# Reading a nanobody interface, one substitution at a time

The target is a GLPGLI family protein from Parafilimonas, and the sequence shown may be only one domain of it. The binder is a nanobody. Every structure and binding outcome here is computed by a structure prediction model, not measured.

Target sequence: MKRIAIIIPALFFYMVSLAQSQKIISDCTILYSINSSGSEHRDMGSKTLYIKGKQMRVDLAGKAFKQALFYNNNTGNATVLKEIGASKYIAQYNAAEWKKLNHIYDSIRVEIKDSVKNILGYNCRQAVLTLKNGKVYTVYYVPGLIPSVMEMPFEAKNIPGLVLEYESTGRDNENIIYAAQKIDFKPVITHLFDIPKTGYRILH

Starting nanobody: QVQLVESGGGLVQPRGSLRLSCAASGFTIRDYSMSWYRQAPGKEREMVSTISDFPDFENYSDSVKGRFTISRDNAKNTVYLHMNSLKPEDTAVYYCNAYNDSGNPWGQGTQVTVSS

Predicted structure:
């Protein structure tokens, strides 16, 4: 009697389909708040992450400082724009130069934890990243939402999802928390990745 | 009242060192990009060094890179310029500047003279 064999393939196909709930996110905009978590709470500004295919843009905007990072994962090239005071600077890096600037992340150890936190309706899992100099980052990511490109330090290792919260040590040993406030999966406007041709002084 | 007050200027021999201080009152330097500028006689004012608390950033003009160091003490609300290996071409009035989305105050300046 072969009826069990027919049912088993259908159930197996259905169960395989459910187990493959991972999604590649190729268009995404995330707005993060940036706050200190020490004895004095400070609003330090905002971060905006734009993902479009293999291109990434990260904007940092504070009261006194603006920065934009453009990264192309197909080439490994990066461009950084900085606005500090009345001055505007541009630095352009080829893949080898960019890798050299990020060498601190070459030996990141990642430990996935059992802790879960709900962020913007997502059940985020905790990861702890340890750099070779002993610095530790606490990260919350969405399992199964895999971004098409990731930023450092998350790119260096196997964070298996979109990062919605992380903690970083700033100047004067402040504990700085980046926390997602909004996520938008609508198509990202292509010209956001256009590099300005003028108006910036080359940063040497 | 918002104010920046520079001090520590003076006459110094070539290859000597000085430390300039910029004390801020009426605002906290943590929220500002803090800069040193200088102006020599007959020249335009030029950026010397800039420091930002967040993101962490320091920058120097090519003419002072490796010789000058900018630093800050947030508890004292003060910015410093440590000048080493001084040259006659470093002779100028040095100005402290703060910049953010709320304002751009300037100090009155302090004279630095490197003898020839």
């Amino acid at each position: 009697m072969k009826r069990i064999a027919i049912i088993i393939p259908a159930l197996f196909f259905y169960m395989v389909s459910l187990a493959q709930s991972q999604k590649i996110i190729s268009d995404c905009t995330i707005l993060y708040s940036i706050n200190s978590s020490g004895s004095e709470h400070r609003d330090m500004g905002s971060k905006t992450l734009y993902i479009k295919g293999k291109q990434m843009r990260v904007d940092l905007a504070g009261k006194a400082f603006k920065q934009a990072l453009f990264y192309n994962n197909n080439t490994g090239n990066a461009t950084v724009l900085k606005e500090i005071g009345a001055s505007k600077y541009i630095a352009q890096y080829n893949a080898a130069e960019w890798k050299k600037l990020n060498h601190i992340y070459d030996s990141i150890r990642v430990e996935i934890k059992d802790s879960v936190k709900n962020i913007l309706g997502y059940n985020c899992r905790q990861a702890v990243l340890t750099l070779k100099n002993g610095k530790v980052y606490t990260v919350y990511y969405v399992p199964g939402l895999i971004p098409s490109v990731m930023e450092m330090p998350f790119e260096a290792k196997n964070i298996p999802g979109l990062v919605l919260e992380y903690e970083s040590t700033g100047r004067d040993n402040e504990n700085i928390i980046y926390a997602a406030q909004k996520i938008d999966f609508k198509p990202v406007i292509t010209h956001l990745f256009d590099i300005p041709k003028t108006g910036y002084r080359i940063l040497h | 009242q918002v104010q920046l007050v520079e001090s520590g200027g003076g006459l110094v021999q070539p290859r000597g060192s000085l430390r300039l201080s910029c004390a801020a009152s009426g605002f906290t330097i943590r929220d500002y990009s803090m800069s040193w500028y200088r102006q020599a006689p007959g020249k335009e004012r030029e950026m010397v060094s800039t420091i930002s608390d967040f993101p962490d950033f320091e920058n120097y003009s090519d003419s002072v890179k490796g010789r000058f160091t900018i630093s800050r003490d947030n508890a004292k609300n003060t910015v410093y310029l440590h000048m080493n290996s001084l040259k006659p071409e470093d002779t100028a009035v040095y100005y402290c500047n703060a910049y953010n989305d709320s304002g751009n105050p300037w100090g009155q300046g302090t004279q630095v003279t490197v003898s020839s």

The target site mixes characters. Strand residues I34, M44, F65, I84, I176 and Y178 offer greasy and aromatic surface. Close by lie the charged side chains of R42, R171, D172 and E174, and a loop carries K63, A64 and G85. In the starting design, CDR2 of the binder covers much of the greasy surface, CDR1 reaches the charged residues, and CDR3 sits by the K63 loop. Each round changes the working design, which is the best design so far.

## 1. D31->E and P55->Y

What happens if D31 in CDR1 gains a slightly longer acidic side chain while P55 in CDR2 becomes tyrosine? The pair is predicted to impair binding by a large margin, so the working design stays as it is. There, D31 forms salt bridges with the target's R42 and K63, and P55 rests against F65. With both substitutions the model finds no dependable placement for the binder. Glutamate keeps the negative charge, so lost charge is not the explanation, but the round cannot say which change does the harm.

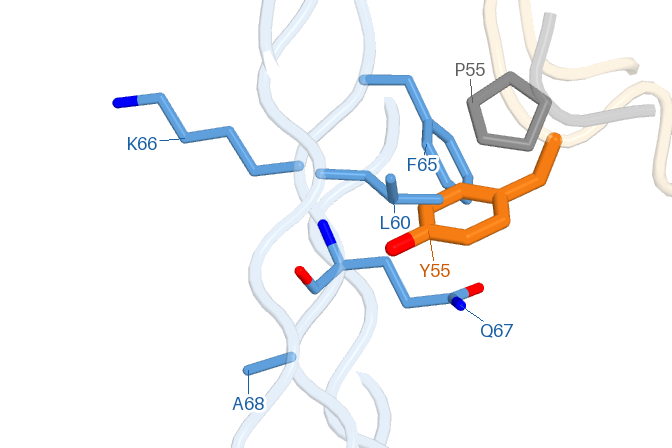
P55->Y, with the old side chain gray, the new one orange and target residues such as L60 and F65 blue, laid onto the earlier design's pose. In every panel, a dashed line is a polar contact in that particular model; some don't hold up in repeat predictions, and the text doesn't count them.

## 2. F54->I and Y99->L

Can two aromatic residues, F54 in CDR2 and Y99 in CDR3, give way to aliphatic ones? This pair is predicted to impair binding severely, and neither change is kept. F54 lies among the target's I34, M44, I176 and Y178, while Y99 covers G85. The variant yields no trustworthy pose. Loss of aromatic surface may contribute, though the two positions cannot be separated here.

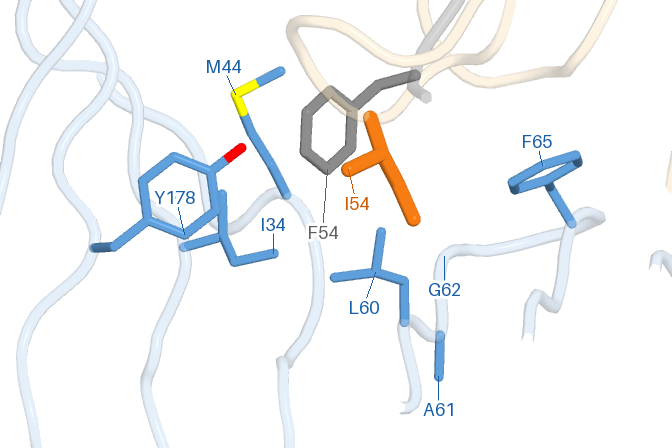
F54->I beside target residues I34, M44, F65 and Y178.

## 3. F54->L

What does leucine do at F54 when nothing else changes? It is predicted to impair binding, and phenylalanine stays in the working design. L54 still touches I34 and M44 and now meets F65, but it gives up I176 and Y178. The binder also shifts, and the neighboring D53 loses its salt bridge with R42. A likely reason is that leucine, smaller and not aromatic, fills this greasy site less fully.

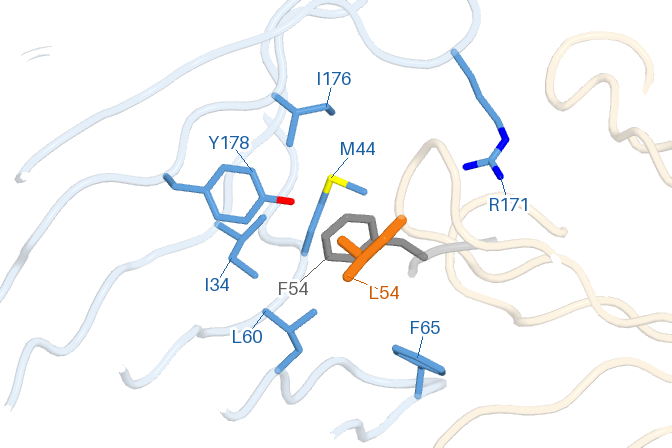
F54->L among target residues I34, M44, F65, I176 and Y178.

## 4. D53->Y and D56->W

Should two acidic CDR2 residues, D53 and D56, become large aromatics? Together they are predicted to improve binding, and both enter the working design. D53 had a salt bridge with R42 but sat near the like charges of D172 and E174. Y53 instead lies against M44, R171, D172 and E174 and hydrogen-bonds to E174. D56 had a salt bridge with R171; W56 keeps the contact without the charge pairing. Relief from acidic repulsion at position 53 may help, but the gain belongs to the pair.

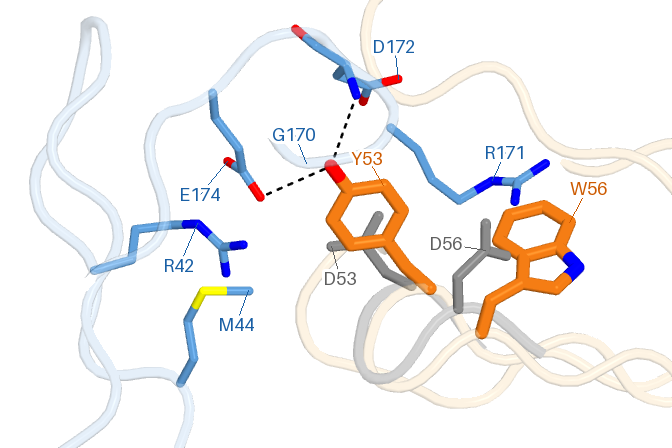
D53->Y and D56->W beside target residues R42, M44, R171, D172 and E174.

## 5. P55->F

Could a bulky aromatic serve better than P55, which now touches both L60 and F65? The substitution is predicted to impair binding strongly, and proline remains. No reliable pose emerges, so there are no new contacts to read. Since phenylalanine is itself greasy, its greater size is a more likely problem than its polarity.

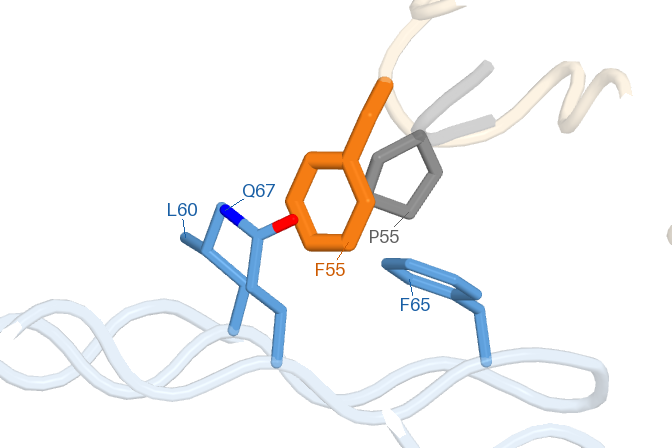
P55->F near target residues L60, F65 and Q67.

## 6. D101->G

Does D101 in CDR3 need its side chain? Glycine here is predicted to impair binding, so D101 stays. The aspartate's backbone shares a hydrogen bond with the backbone of K63. G101 makes no lasting contact with the target, and Y53 also loses its packing against R171. Glycine's extra flexibility may make the backbone contact harder to hold.

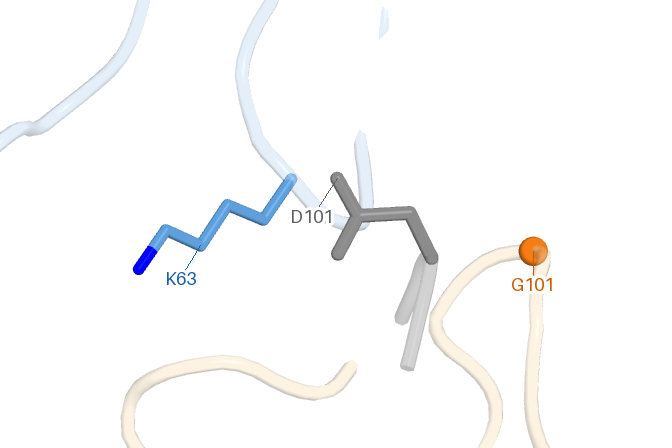
D101->G beside target residue K63.

## 7. D31->P and P55->V

What if D31 becomes proline while P55 becomes valine? The model expects binding to be greatly impaired, and both original residues are retained. D31 had been packing against K63 and forming a salt bridge with it; P55 had been touching L60 and F65. The variant has no well-defined placement. Proline cannot supply the negative charge that suits K63, but the valine may matter as well.

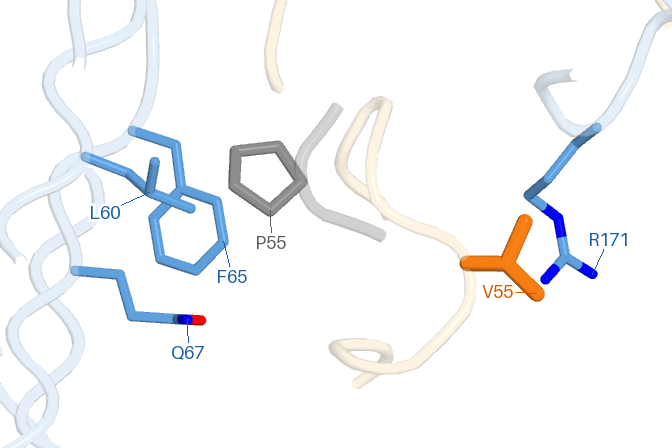
P55->V near target residues L60, F65, Q67 and R171, laid onto the earlier design's pose.

## 8. Y53->D and P55->F

Does phenylalanine at position 55 fare differently when Y53 returns to aspartate? The combination is predicted to impair binding, and the working design keeps Y53 and P55. F55 still reaches L60 and F65. D53, however, trades tyrosine's contacts with M44, R171, D172 and E174 for packing on A64 and a hydrogen bond from its backbone to R171. R30 also loses its salt bridge with E174. Lost aromatic surface at position 53 is a plausible factor, though F55 was also unfavorable alone.

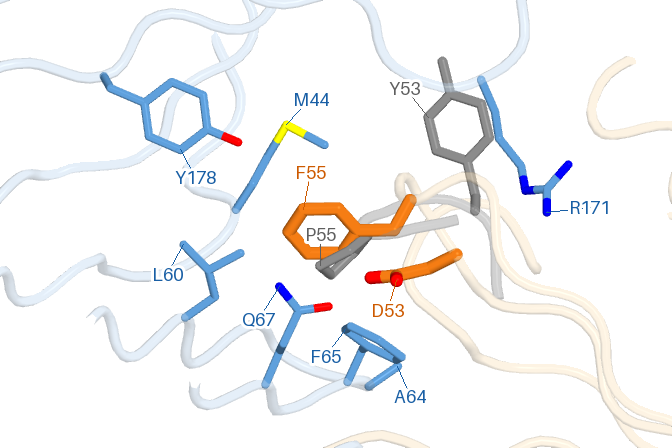
Y53->D and P55->F among target residues M44, L60, F65, R171 and Y178.

## 9. R30->Y and N59->T

Can tyrosine replace the charged R30 in CDR1 while N59, at the end of CDR2, becomes threonine? This pair is predicted to improve binding, and both substitutions are carried forward. R30 had salt bridges with D172 and E174 but also sat close to the like-charged R42. Y30 packs against R42, M44 and E174 and hydrogen-bonds to E174. T59 rests on Y89, where N59 made only slight contact. Removing the repulsion from R42 may help, though the threonine could share in the gain.

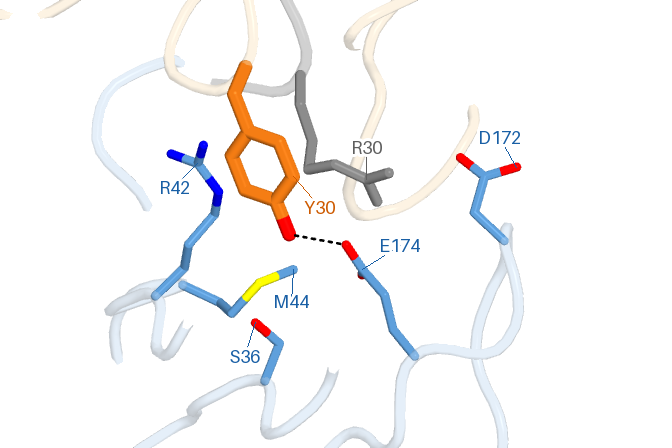
R30->Y beside target residues R42, M44, D172 and E174.

## 10. D31->S and T59->V

Does the interface notice if D31 loses its charge and T59 its hydroxyl? Binding is predicted to stay about the same, so the working design keeps D31 and T59. S31 still touches K63 but lacks the salt bridge, and V59 holds the contact with Y89. Either both changes matter little or their effects offset each other.

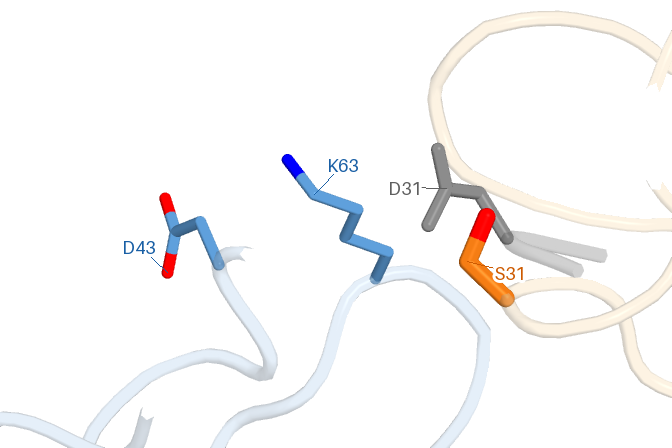
D31->S near target residues D43 and K63.

## 11. Y99->N and D101->W

Can CDR3 tolerate a smaller polar residue at Y99 and a large aromatic at D101? The two together are predicted to impair binding heavily, and neither is adopted. Y99 had covered G85, and D101 had held K63 through packing and a backbone hydrogen bond. The model no longer places the binder with any certainty. Tryptophan's bulk could disturb this loop, but the loss of Y99 is an equally open explanation.

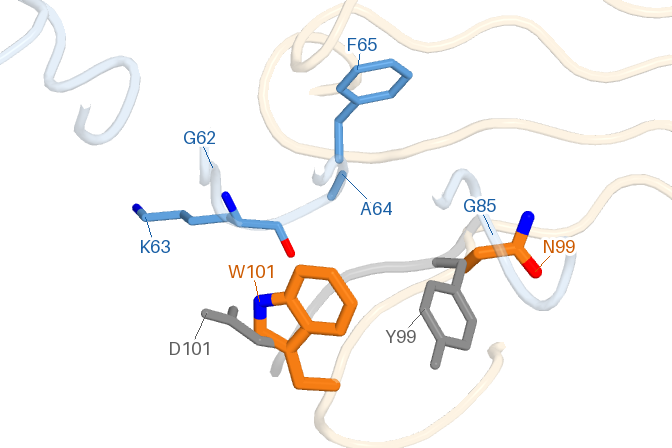
Y99->N and D101->W near target residues K63, A64, F65 and G85, laid onto the earlier design's pose.

## 12. S33->W and F54->Y

What follows from enlarging S33 in CDR1 and adding a hydroxyl at F54? This pair is predicted to impair binding by a wide margin, leaving S33 and F54 in place. Yet the contacts look respectable. W33 packs on A64 and I84 and hydrogen-bonds to the backbone of A64, replacing the serine's bond to the backbone of G85. Y54 keeps I34, M44 and I176 and adds a hydrogen bond to Y178. These contacts do not explain the drop.

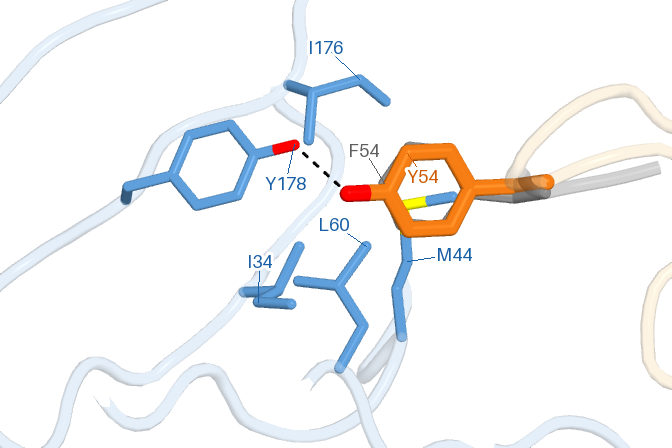
F54->Y among target residues I34, M44, L60, I176 and Y178.

## 13. S52->L

Would a greasy side chain suit position 52 in CDR2 better than serine? Leucine is predicted to improve binding, and it joins the working design. Both residues pack on F65 and I84, while Y53 gains a hydrogen bond to the backbone of R171. The likely benefit is a larger nonpolar surface facing two nonpolar target residues. As the only change, S52->L can be credited with the gain.

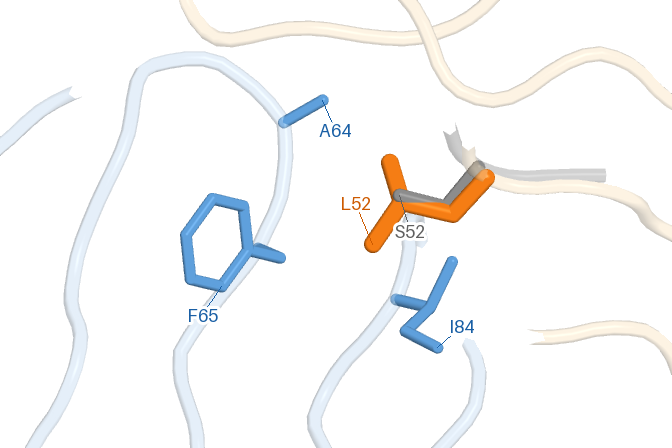
S52->L beside target residues A64, F65 and I84.

## 14. Y32->W and L52->P

Can L52 become proline while Y32 in CDR1 becomes tryptophan? Together they are predicted to impair binding markedly, so Y32 and L52 stay. P52 keeps F65 but loses I84, and the binder shifts. D31 no longer packs on K63, and Y53 loses its contacts with R171. Residue 32 makes only marginal contact with A64 either way. The smaller greasy surface of proline may count against it, but the tryptophan is not cleared.

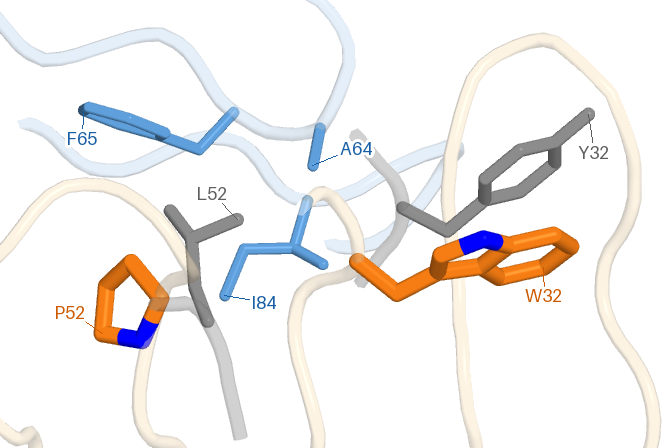
Y32->W and L52->P near target residues A64, F65 and I84.

## 15. F54->L and Y99->G

Is leucine at F54 any better received alongside glycine at Y99? The pair is predicted to impair binding very strongly, and both aromatics remain. F54 packs on I34, M44, F65 and I176, and Y99 on G85; the variant offers no firm pose to compare. Losing two aromatic side chains at once is a reasonable suspect, without showing how the harm divides.

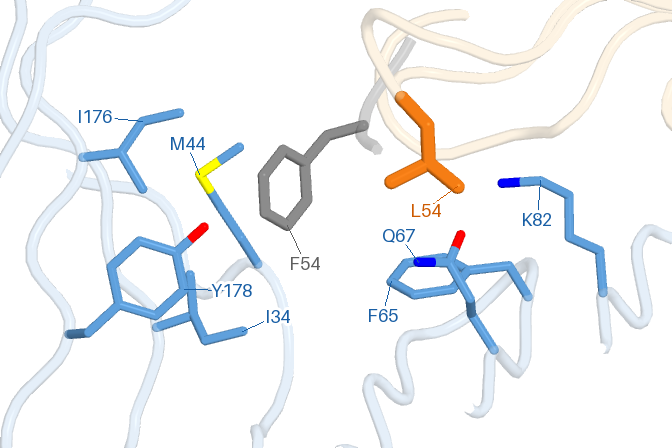
F54->L near target residues I34, M44, F65 and I176, laid onto the earlier design's pose.

## The finished design

The best design carries R30->Y, S52->L, D53->Y, D56->W and N59->T, and is predicted to bind far better than the starting nanobody.

Final nanobody: QVQLVESGGGLVQPRGSLRLSCAASGFTIYDYSMSWYRQAPGKEREMVSTILYFPWFETYSDSVKGRFTISRDNAKNTVYLHMNSLKPEDTAVYYCNAYNDSGNPWGQGTQVTVSS

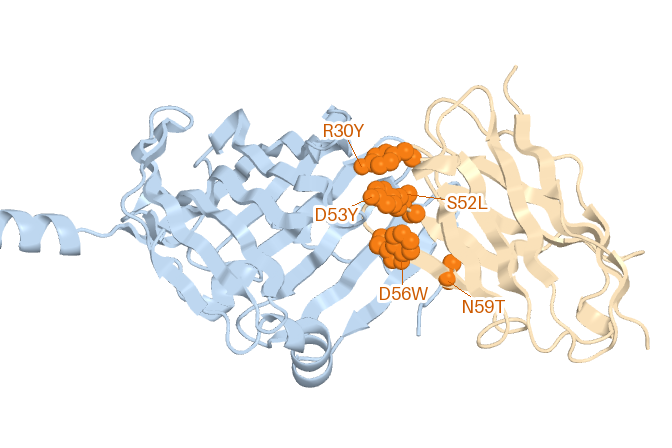
The whole final complex, with the target pale blue, the binder pale orange and the side chains that differ from the start shown as orange spheres.

## What this target wants from a binder

The predictions favor a CDR2 that is mostly greasy and aromatic. Position 54 wants phenylalanine for the pocket of I34, M44, F65 and I176: leucine alone is worse, and isoleucine and tyrosine appear only in losing pairs. Position 52 favors leucine against F65 and I84. Position 55 favors compact proline beside F65; phenylalanine alone is harmful, and tyrosine and valine fail in company.

Near R42, R171, D172 and E174, tyrosines at 30 and 53 combine packing with hydrogen bonds, and tryptophan at 56 covers R171. These arrived in pairs, so their separate shares remain uncertain, as does that of threonine at 59.

By the K63 loop, D101 is worth keeping, since glycine alone weakens the prediction. Y99 is the safer choice over G85, although its replacements were never tested alone. An acid at 31 matches K63's charge, but serine there, paired with a change at 59, made little difference.

What to avoid, then, is shrinking F54, adding bulk at P55 or loosening D101. A well-populated contact list is not enough either, as the S33->W and F54->Y pair shows.